# Side-chain swaps in a minibinder against a bacterial metal-binding protein

The target was a metal-binding protein from Pseudomonadota, possibly a single domain of it. Its site combined strands, a short helix and nearby loops into a hydrophobic patch with a charged rim.

Target sequence: MKLLTPLLLAASVLSASAAHAAVPKEGKLFKNPNCGCCDAYVDVLEKAGFEITVENVTDLDTVKKMAGVPEQLGGCHTLMIGDYVVEGLVPLDILNRLLTEQPDIRGVALPGMPVGAPGMPGPKARPFTIYVIEPGPTPSVYAME

Starting binder, 65 residues: MRRRRSARARRRRRRLRLFILFFEMFEKNGYKPTEEAEKIMEKKFKDDKEFFKLFKKFYRSYLKQ

Predicted complex (target, then binder):
Amino acid sequence: MKLLTPLLLAASVLSASAAHAAVPKEGKLFKNPNCGCCDAYVDVLEKAGFEITVENVTDLDTVKKMAGVPEQLGGCHTLMIGDYVVEGLVPLDILNRLLTEQPDIRGVALPGMPVGAPGMPGPKARPFTIYVIEPGPTPSVYAME
Amino acid sequence: MRRRRSARARRRRRRLRLFILFFEMFEKNGYKPTEEAEKIMEKKFKDDKEFFKLFKKFYRSYLKQ
């Protein structure tokens, strides 16, 4: 009886070891003070199992420049997680895909604060276009959702 | 082509990692960068002086807010 229970626990440990190569779960999010949609987005991420350290900064524009975010791709906050920059209210499934696949890009952006994005009120009315963070006036599309 | 992409990717990752490292180091220690700390940072950023100028601008603003 007792020997079978330890064996089942050992199998669980092996499964946990395989999952250890999973996506990064810790991130640092820079936002302006009193950004309600930013705070709501952090709640969305934390409910999904991410651990987010929030930094309230007045000079968010310089953070975006250091992160390599072109002005036209700017969102309400800049998240730094793993080796990626995630700009704006990027949906969870797209964030998880990015962190799992780990493509050779700087990161992804959802410009502005579109209605229905995570952390925003209202129903989603139109597909979101998620861009690759890269220089130039016409960045590549990473995903549409 | 492949080697150039890999070197660019390493520079991108290094920038982000150094930003987070130095930001957390100074935040946890609760003080402004000294001249000695700035010299150490300048050496670490020797190949990316533009990024170092942005970091200094950001952190000086952060300390004042």
């Amino acid at each position: 009886m007792k020997l079978l229970t330890p064996l089942l626990l050992a199998a669980s440990v092996l499964s946990a070891s395989a999952a250890h190569a999973a996506v990064p779960k810790e991130g640092k999010l820079f936002k302006n003070p009193n950004c309600g949609c930013c705070d709501a987005y952090v709640d969305v991420l934390e409910k999904a199992g991410f651990e987010i350290t929030v930094e309230n900064v007045t000079d968010l524009d310089t953070v975006k420049k250091m992160a390599g975010v072109p002005e036209q791709l700017g969102g309400c906050h800049t998240l730094m997680i793993g080796d990626y920059v995630v700009e704006g209210l990027v949906p969870l499934d797209i964030l998880n895909r990015l962190l799992t696949e780990q493509p050779d890009i700087r990161g992804v952006a959802l410009p502005g604060m579109p209605v229905g994005a995570p952390g925003m009120p209202g129903p989603k009315a139109r597909p979101f276009t998620i861009y690759v963070i890269e220089p130039g006036p016409t960045p590549s599309v990473y995903a549409m959702e | 082509m492949r080697r150039r992409r890999s070197a660019r990717a390493r520079r991108r990752r290094r920038r982000l990692r150094l930003f987070i490292l130095f930001f957390e180091m100074f935040e946890k220690n609760g003080y402004k960068p000294t001249e000695e700390a700035e010299k150490i940072m300048e050496k670490k950023f020797k190949d990316d002086k533009e990024f170092f100028k942005l970091f200094k601008k950001f952190y000086r603003s952060y300390l004042k807010q």

The binder's first helix lay across target Phe30 and Met80, between target Lys28 and Glu55 at one end and Asp83, Asp104 and Arg106 at the other. Its third helix covered target Val57, Thr62, Val63 and Met66.

Nothing was tested at the bench: all structures and binding outcomes were computed predictions. At each step, a script applied swaps to the incumbent, the best design so far.

## Step 1: E24D + F58V + Q65R

E24D + F58V + Q65R ranked far lower than the starting design. Binder Glu24 had formed a salt bridge with target Lys28, Phe58 had packed against target Val57, Thr62, Val63 and Met66, and Gln65 had hydrogen-bonded to target Asn56 and Thr58. The variant could not be placed reliably, possibly because the shorter aspartate and valine fell short of those partners.

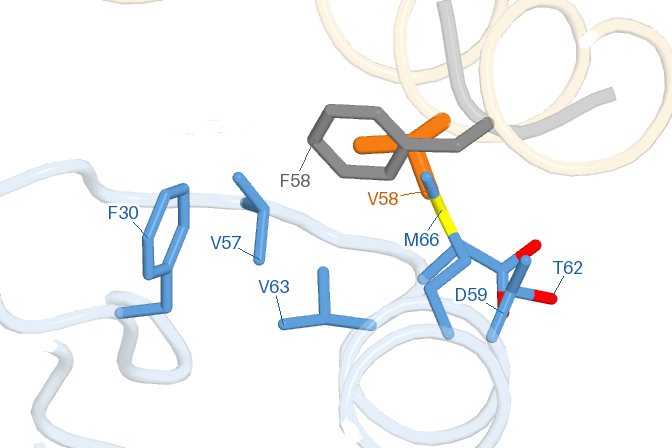
F58V is shown with the old side chain in gray, the new in orange, and target residues including Val57, Val63 and Met66 in blue. The close-ups each come from a single predicted structure, whose polar contacts are dashed; the text goes by what most predictions agree on, which may be fewer bonds.

## Step 2: L16Y + E27L + Y62F

L16Y + E27L + Y62F came out far behind in the prediction, with no dependable binding mode. Binder Leu16 had nestled among target Met80, Asp83, Tyr84 and Val85, where tyrosine may have been too bulky. Any benefit from removing the charge of binder Glu27 beside target Glu55 was hidden.

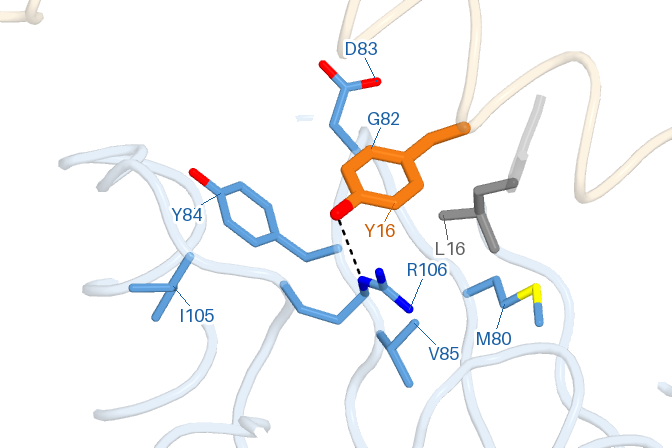
L16Y is shown with target Met80, Asp83, Tyr84 and Val85.

## Step 3: L16W + F58R + Y62T

Predicted affinity was much lower with L16W + F58R + Y62T. No trustworthy complex emerged, but the old contacts suggested crowding near target Met80 and a charge forced against target Val63 and Met66. The binder also gave up the Tyr62 ring that had rested on target Val57.

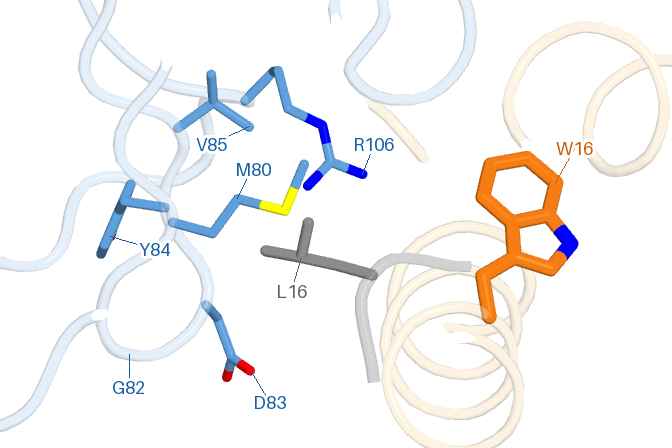
L16W is overlaid on the incumbent's pose beside target Met80, Asp83 and Val85.

## Step 4: A9D + L16A + E24P

The modelled interface deteriorated sharply under A9D + L16A + E24P, and its geometry became uncertain. Alanine probably left the space beside target Met80 underfilled, while binder Asp9 could have repelled target Asp104. Proline cannot form a salt bridge with target Lys28 and tends to disrupt helices.

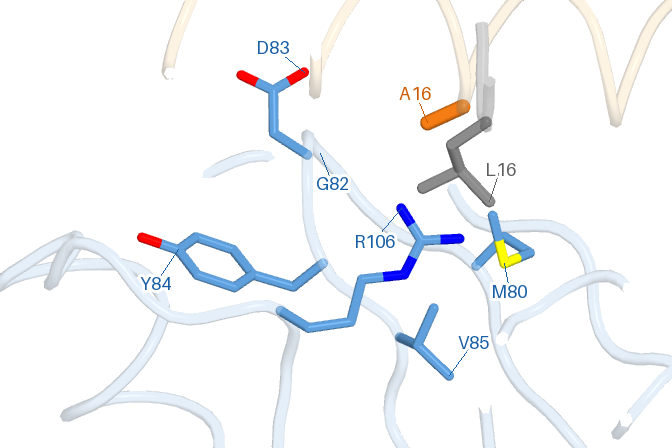
L16A appears alongside target Met80, Asp83 and Val85.

## Step 5: F51M + L54E + F58Y

F51M + L54E + F58Y fell far below the incumbent in the ranking. All three original binder residues had packed around target Met66. No reliable new contacts were available, though adding a carboxylate and a hydroxyl to this nonpolar cluster plausibly made it costly to bury.

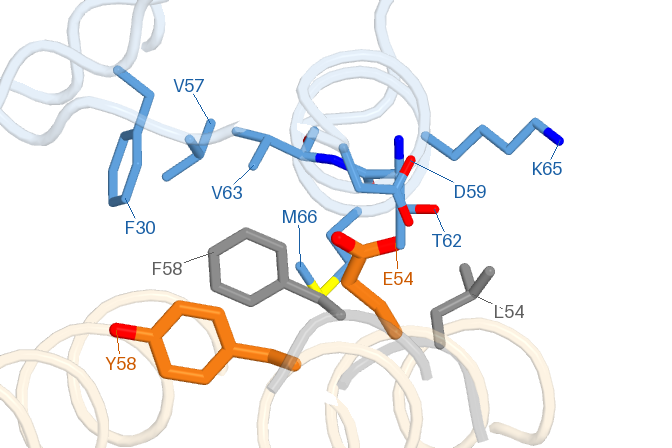
F58Y and L54E are overlaid on the incumbent's pose near target Thr62, Lys65 and Met66.

## Step 6: R12W + F23Y

With R12W + F23Y, the design ranked lower. Binder Arg12 had paired with target Asp104 while lying near the like-charged Arg106, and binder Phe23 had rested on target Lys28, Phe30 and Glu55. The variant's placement was too uncertain to show which swap was responsible.

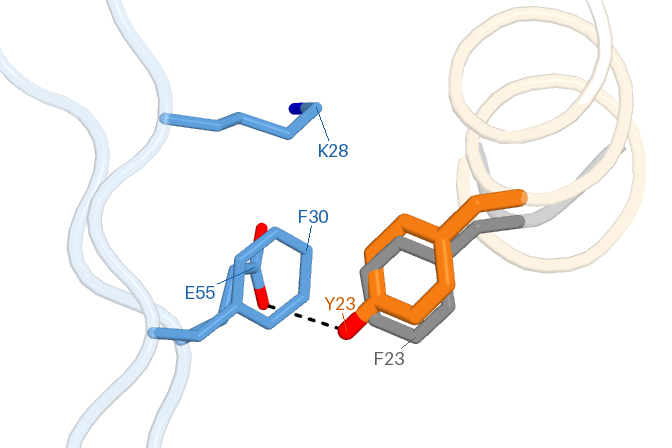
F23Y is shown with target Lys28, Phe30 and Glu55.

## Step 7: F23V + E24W + S61Y

The prediction put F23V + E24W + S61Y far behind, without a credible docked structure. The swaps removed an aromatic ring from target Phe30 and an acidic partner from target Lys28, either of which could have mattered. Binder Ser61 had only grazed target Thr58 and Asp59.

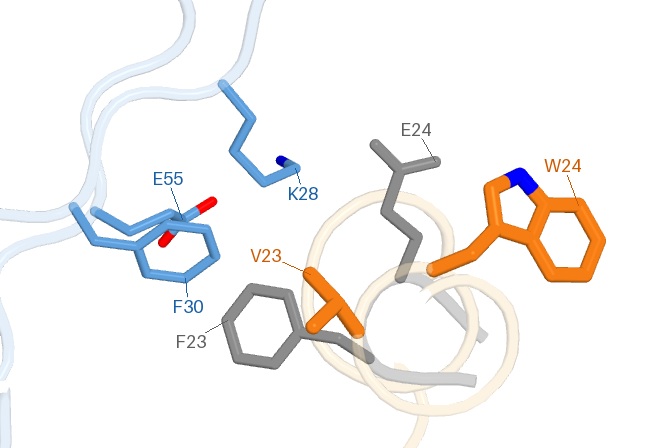
F23V and E24W are overlaid on the incumbent's pose by target Lys28, Phe30 and Glu55.

## Step 8: R12W + F23L + Y62L

R12W + F23L + Y62L came out ahead in the prediction and replaced the starting design as incumbent. Binder Trp12 gave up the salt bridge to target Asp104 but packed against target Ala67 and Arg106, plausibly relieving repulsion between two arginines. Binder Leu23 kept the phenylalanine's partners, whereas Leu62 only brushed target Val57. Elsewhere, binder Glu27 gained a salt bridge to target Lys28, and Phe58 lost contact with target Thr62. R12W had also featured in step 6, so its value apparently depended on the accompanying swaps.

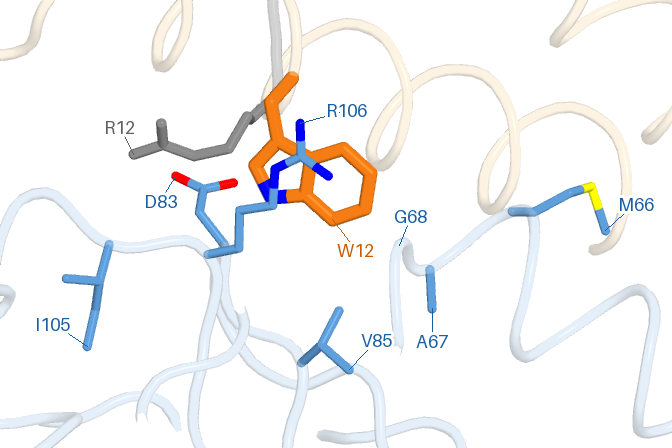
R12W is shown near target Ala67, Val85 and Arg106.

## Step 9: E24A + Q65R

E24A + Q65R lowered predicted affinity greatly against the new incumbent and left the binding mode unresolved. Alanine could not keep the salt bridge to target Lys28, and arginine may not have reproduced the glutamine's hydrogen bonds to target Asn56 and Thr58.

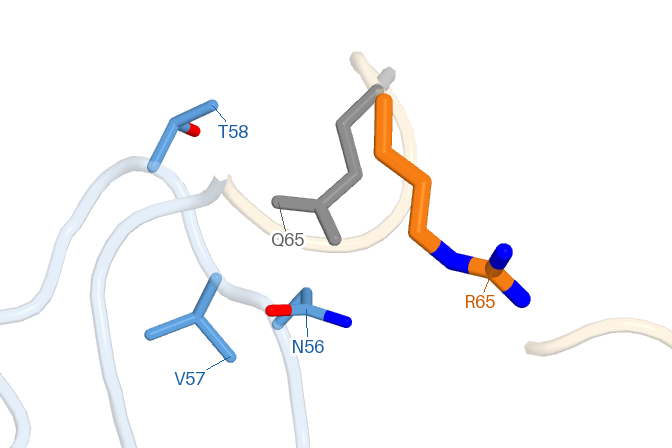
Q65R is overlaid on the incumbent's pose next to target Asn56, Val57 and Thr58.

## Step 10: R5G + I20N + E24K

The modelled interface deteriorated with R5G + I20N + E24K. Binder Ile20 had packed against target Lys28 and Met80, which the polar Asn20 scarcely reached. Reversing the charge at binder position 24 abolished its salt bridge to target Lys28, while Gly5 lost only marginal contacts.

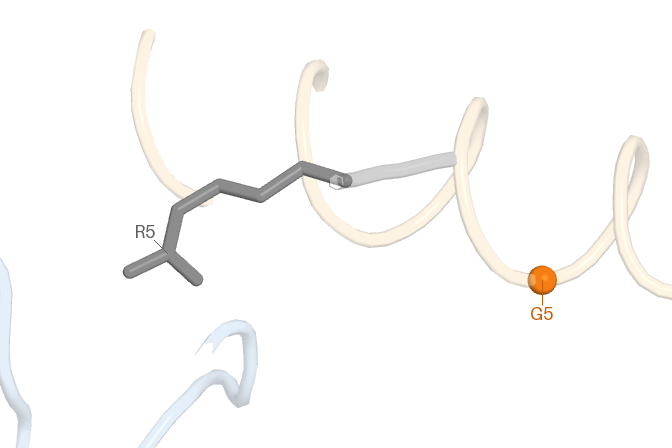
R5G is shown with the old binder laid onto the new pose and no target residue near enough to draw.

## Step 11: I20L + L54F + F58Y

I20L + L54F + F58Y ranked much lower, and the complex could not be modelled with confidence. Binder Leu54 and Phe58 had both fitted against the target helix bearing Met66, so enlarging them together may have overfilled that surface. The effect of I20L could not be separated.

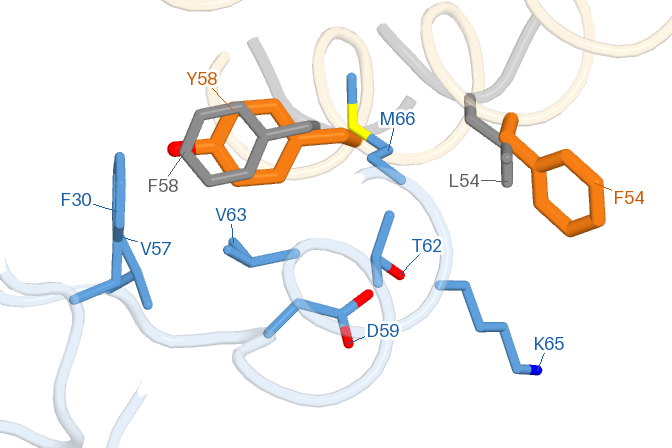
F58Y and L54F appear with target Val57, Thr62, Val63 and Met66.

## Step 12: I20L + E27K

The modelled interface improved with I20L + E27K, and both swaps were carried forward. Binder Leu20 retained the packing on target Lys28 and Met80. Binder Glu27 had paired with target Lys28 but sat near Glu55; Lys27 reversed this, packing and pairing with target Glu55 while lying near Lys28. Binder Glu24 still bridged to target Lys28, although it lost packing there and neared Glu55, so giving each target charge its own partner may have helped. Binder Arg13 also gained a hydrogen bond to target Tyr84.

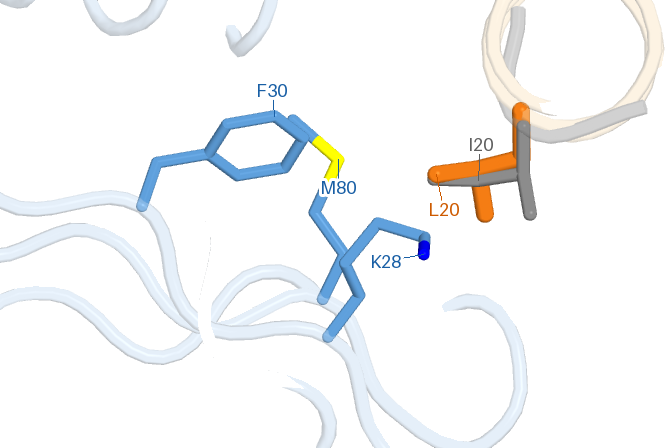
I20L is shown with target Lys28, Phe30 and Met80.

## Step 13: R2A + L23Y + L63F

R2A + L23Y + L63F came out behind in the prediction. Binder Tyr23 kept the leucine's contacts with target Lys28 and Phe30 and added a hydrogen bond to Glu55, but binder Gln65 lost its bond to the backbone of target Asn56. Binder positions 2 and 63 had no stable target contact before or after, and the contacts did not clearly explain the decline.

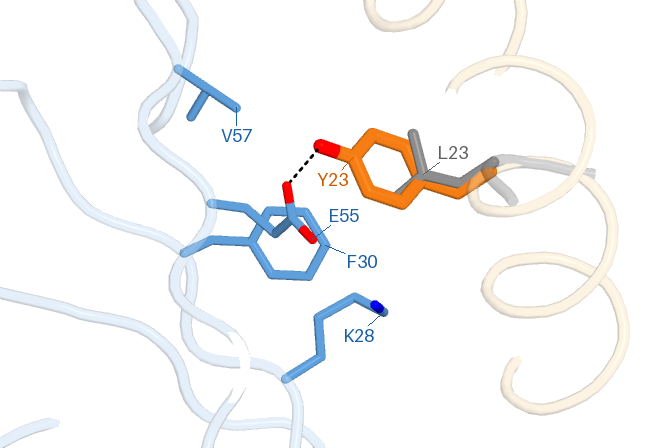
L23Y appears beside target Lys28, Phe30, Glu55 and Val57.

## Step 14: L16Y + R17F + F58W

Predicted affinity dropped steeply for L16Y + R17F + F58W, which had no reliable placement. Phenylalanine could not replace the salt bridge from binder Arg17 to target Asp83. The larger side chains at binder positions 16 and 58 may also have crowded target Met80 and Met66.

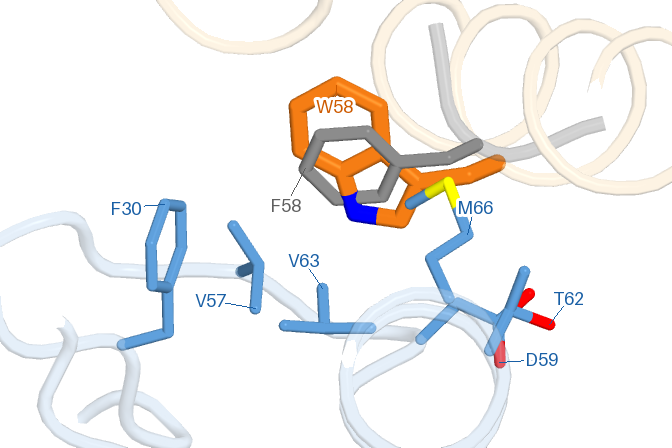
F58W is shown among target Phe30, Val57, Val63 and Met66.

## Step 15: F19K + S61H + Q65M

F19K + S61H + Q65M ranked far below the incumbent, with its orientation on the target in doubt. Binder Phe19 had spanned target Phe30, Met66 and Met80, probably a poor environment for a lysine's charge. Methionine lacked the amide of binder Gln65, a residue that had hydrogen-bonded to target Asn56 and Thr58.

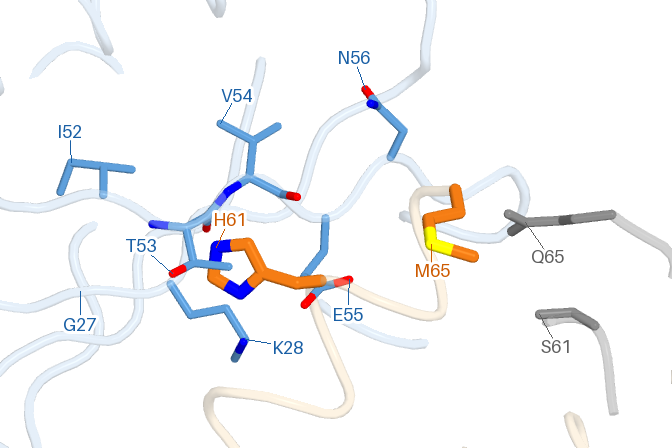
Q65M and S61H are overlaid on the incumbent's pose, with target Thr53, Glu55 and Asn56 among the residues drawn.

## Step 16: K27W + K57D

Under K27W + K57D, the modelled interface deteriorated severely. The binder's lysines had formed salt bridges with target Glu55 and Asp59, and Lys57 had also hydrogen-bonded to target Thr62. Neither replacement held a lasting contact, and binder Arg13 lost its bond to target Tyr84. The binder's own Lys28 picked up target Glu55, evidently without making up the loss.

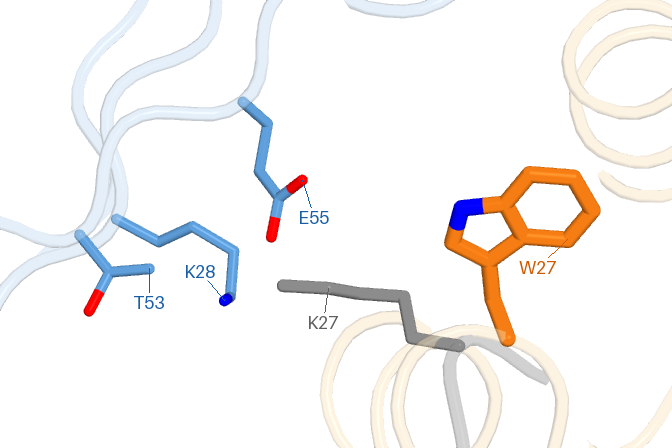
K27W is shown with target Lys28, Thr53 and Glu55.

## Step 17: R13E + K57P

R13E + K57P trailed far behind in the prediction and gave no dependable complex. Binder Arg13 had lain against target Asp83 and hydrogen-bonded to Tyr84 and the Ile105 backbone, so glutamate probably met repulsion from that aspartate. Proline removed the partner of target Asp59 and may have distorted the third helix.

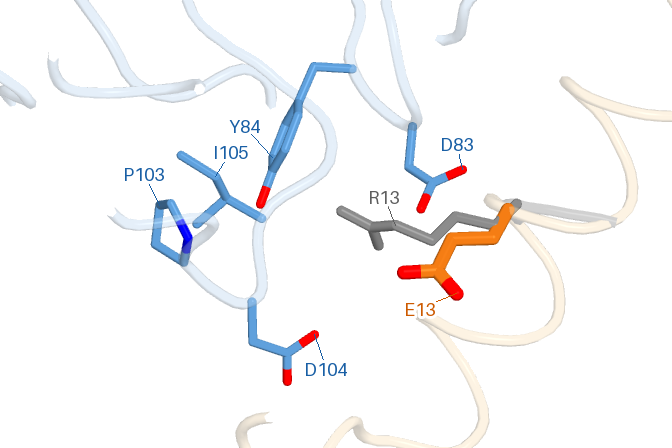
R13E appears near target Asp83, Tyr84, Asp104 and Ile105.

## Step 18: R5N + A9G + L23Y

R5N + A9G + L23Y ranked higher and became the incumbent. Binder Tyr23 again added packing and a hydrogen bond with target Glu55, while Asn5 and Gly9 only skimmed target Asp104. Binder Arg4 gained a salt bridge to target Asp83 and packing on Gln102 and Asp104, as binder Arg13 lost its bonds to target Tyr84 and Ile105. Since Tyr23 had made the same contacts in step 13, the difference probably lay in the accompanying swaps, perhaps through a repositioned N-terminus.

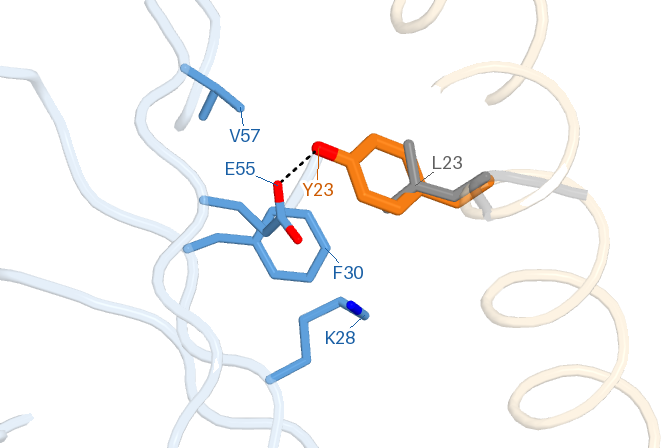
L23Y is shown with target Lys28, Phe30, Glu55 and Val57.

## The resulting design

The step 18 design was the best overall, ranking far above the start with a confidently predicted interface. Relative to the start, it carried R5N + A9G + R12W + I20L + F23Y + E27K + Y62L.

Final sequence: MRRRNSARGRRWRRRLRLFLLFYEMFKKNGYKPTEEAEKIMEKKFKDDKEFFKLFKKFYRSLLKQ

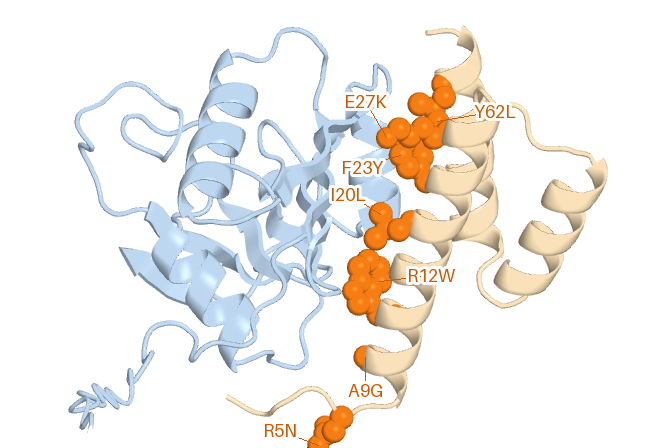
The final complex is shown with the target in pale blue, the binder in pale orange, and side chains that differ from the start as orange spheres.

## What the predictions favored

Because swaps always came in groups, preferences at single positions remained inferences. The predictions favored a closely fitted hydrophobic center: binder Leu16, Phe19 and leucine or isoleucine at position 20 over target Met80, and binder Phe51, Leu54, Phe55 and Phe58 around target Met66. In suitable combinations, they also favored binder Trp12 against target Arg106, and leucine or tyrosine at position 23 over target Phe30.

At the rim, they favored complementary charges, pairing binder Glu24 with target Lys28, Lys27 with target Glu55, Lys57 with target Asp59, Arg4 and Arg17 with target Asp83, and Arg13 with target Asp104. Binder Gln65 supplied hydrogen bonds to target Asn56 and Thr58.

The changes to avoid were those seen only in lower-ranked designs: resizing binder Leu16 or Phe58, placing polar or charged side chains in the hydrophobic center, replacing binder Glu24, Lys57 or Gln65, and putting proline in the interface helices.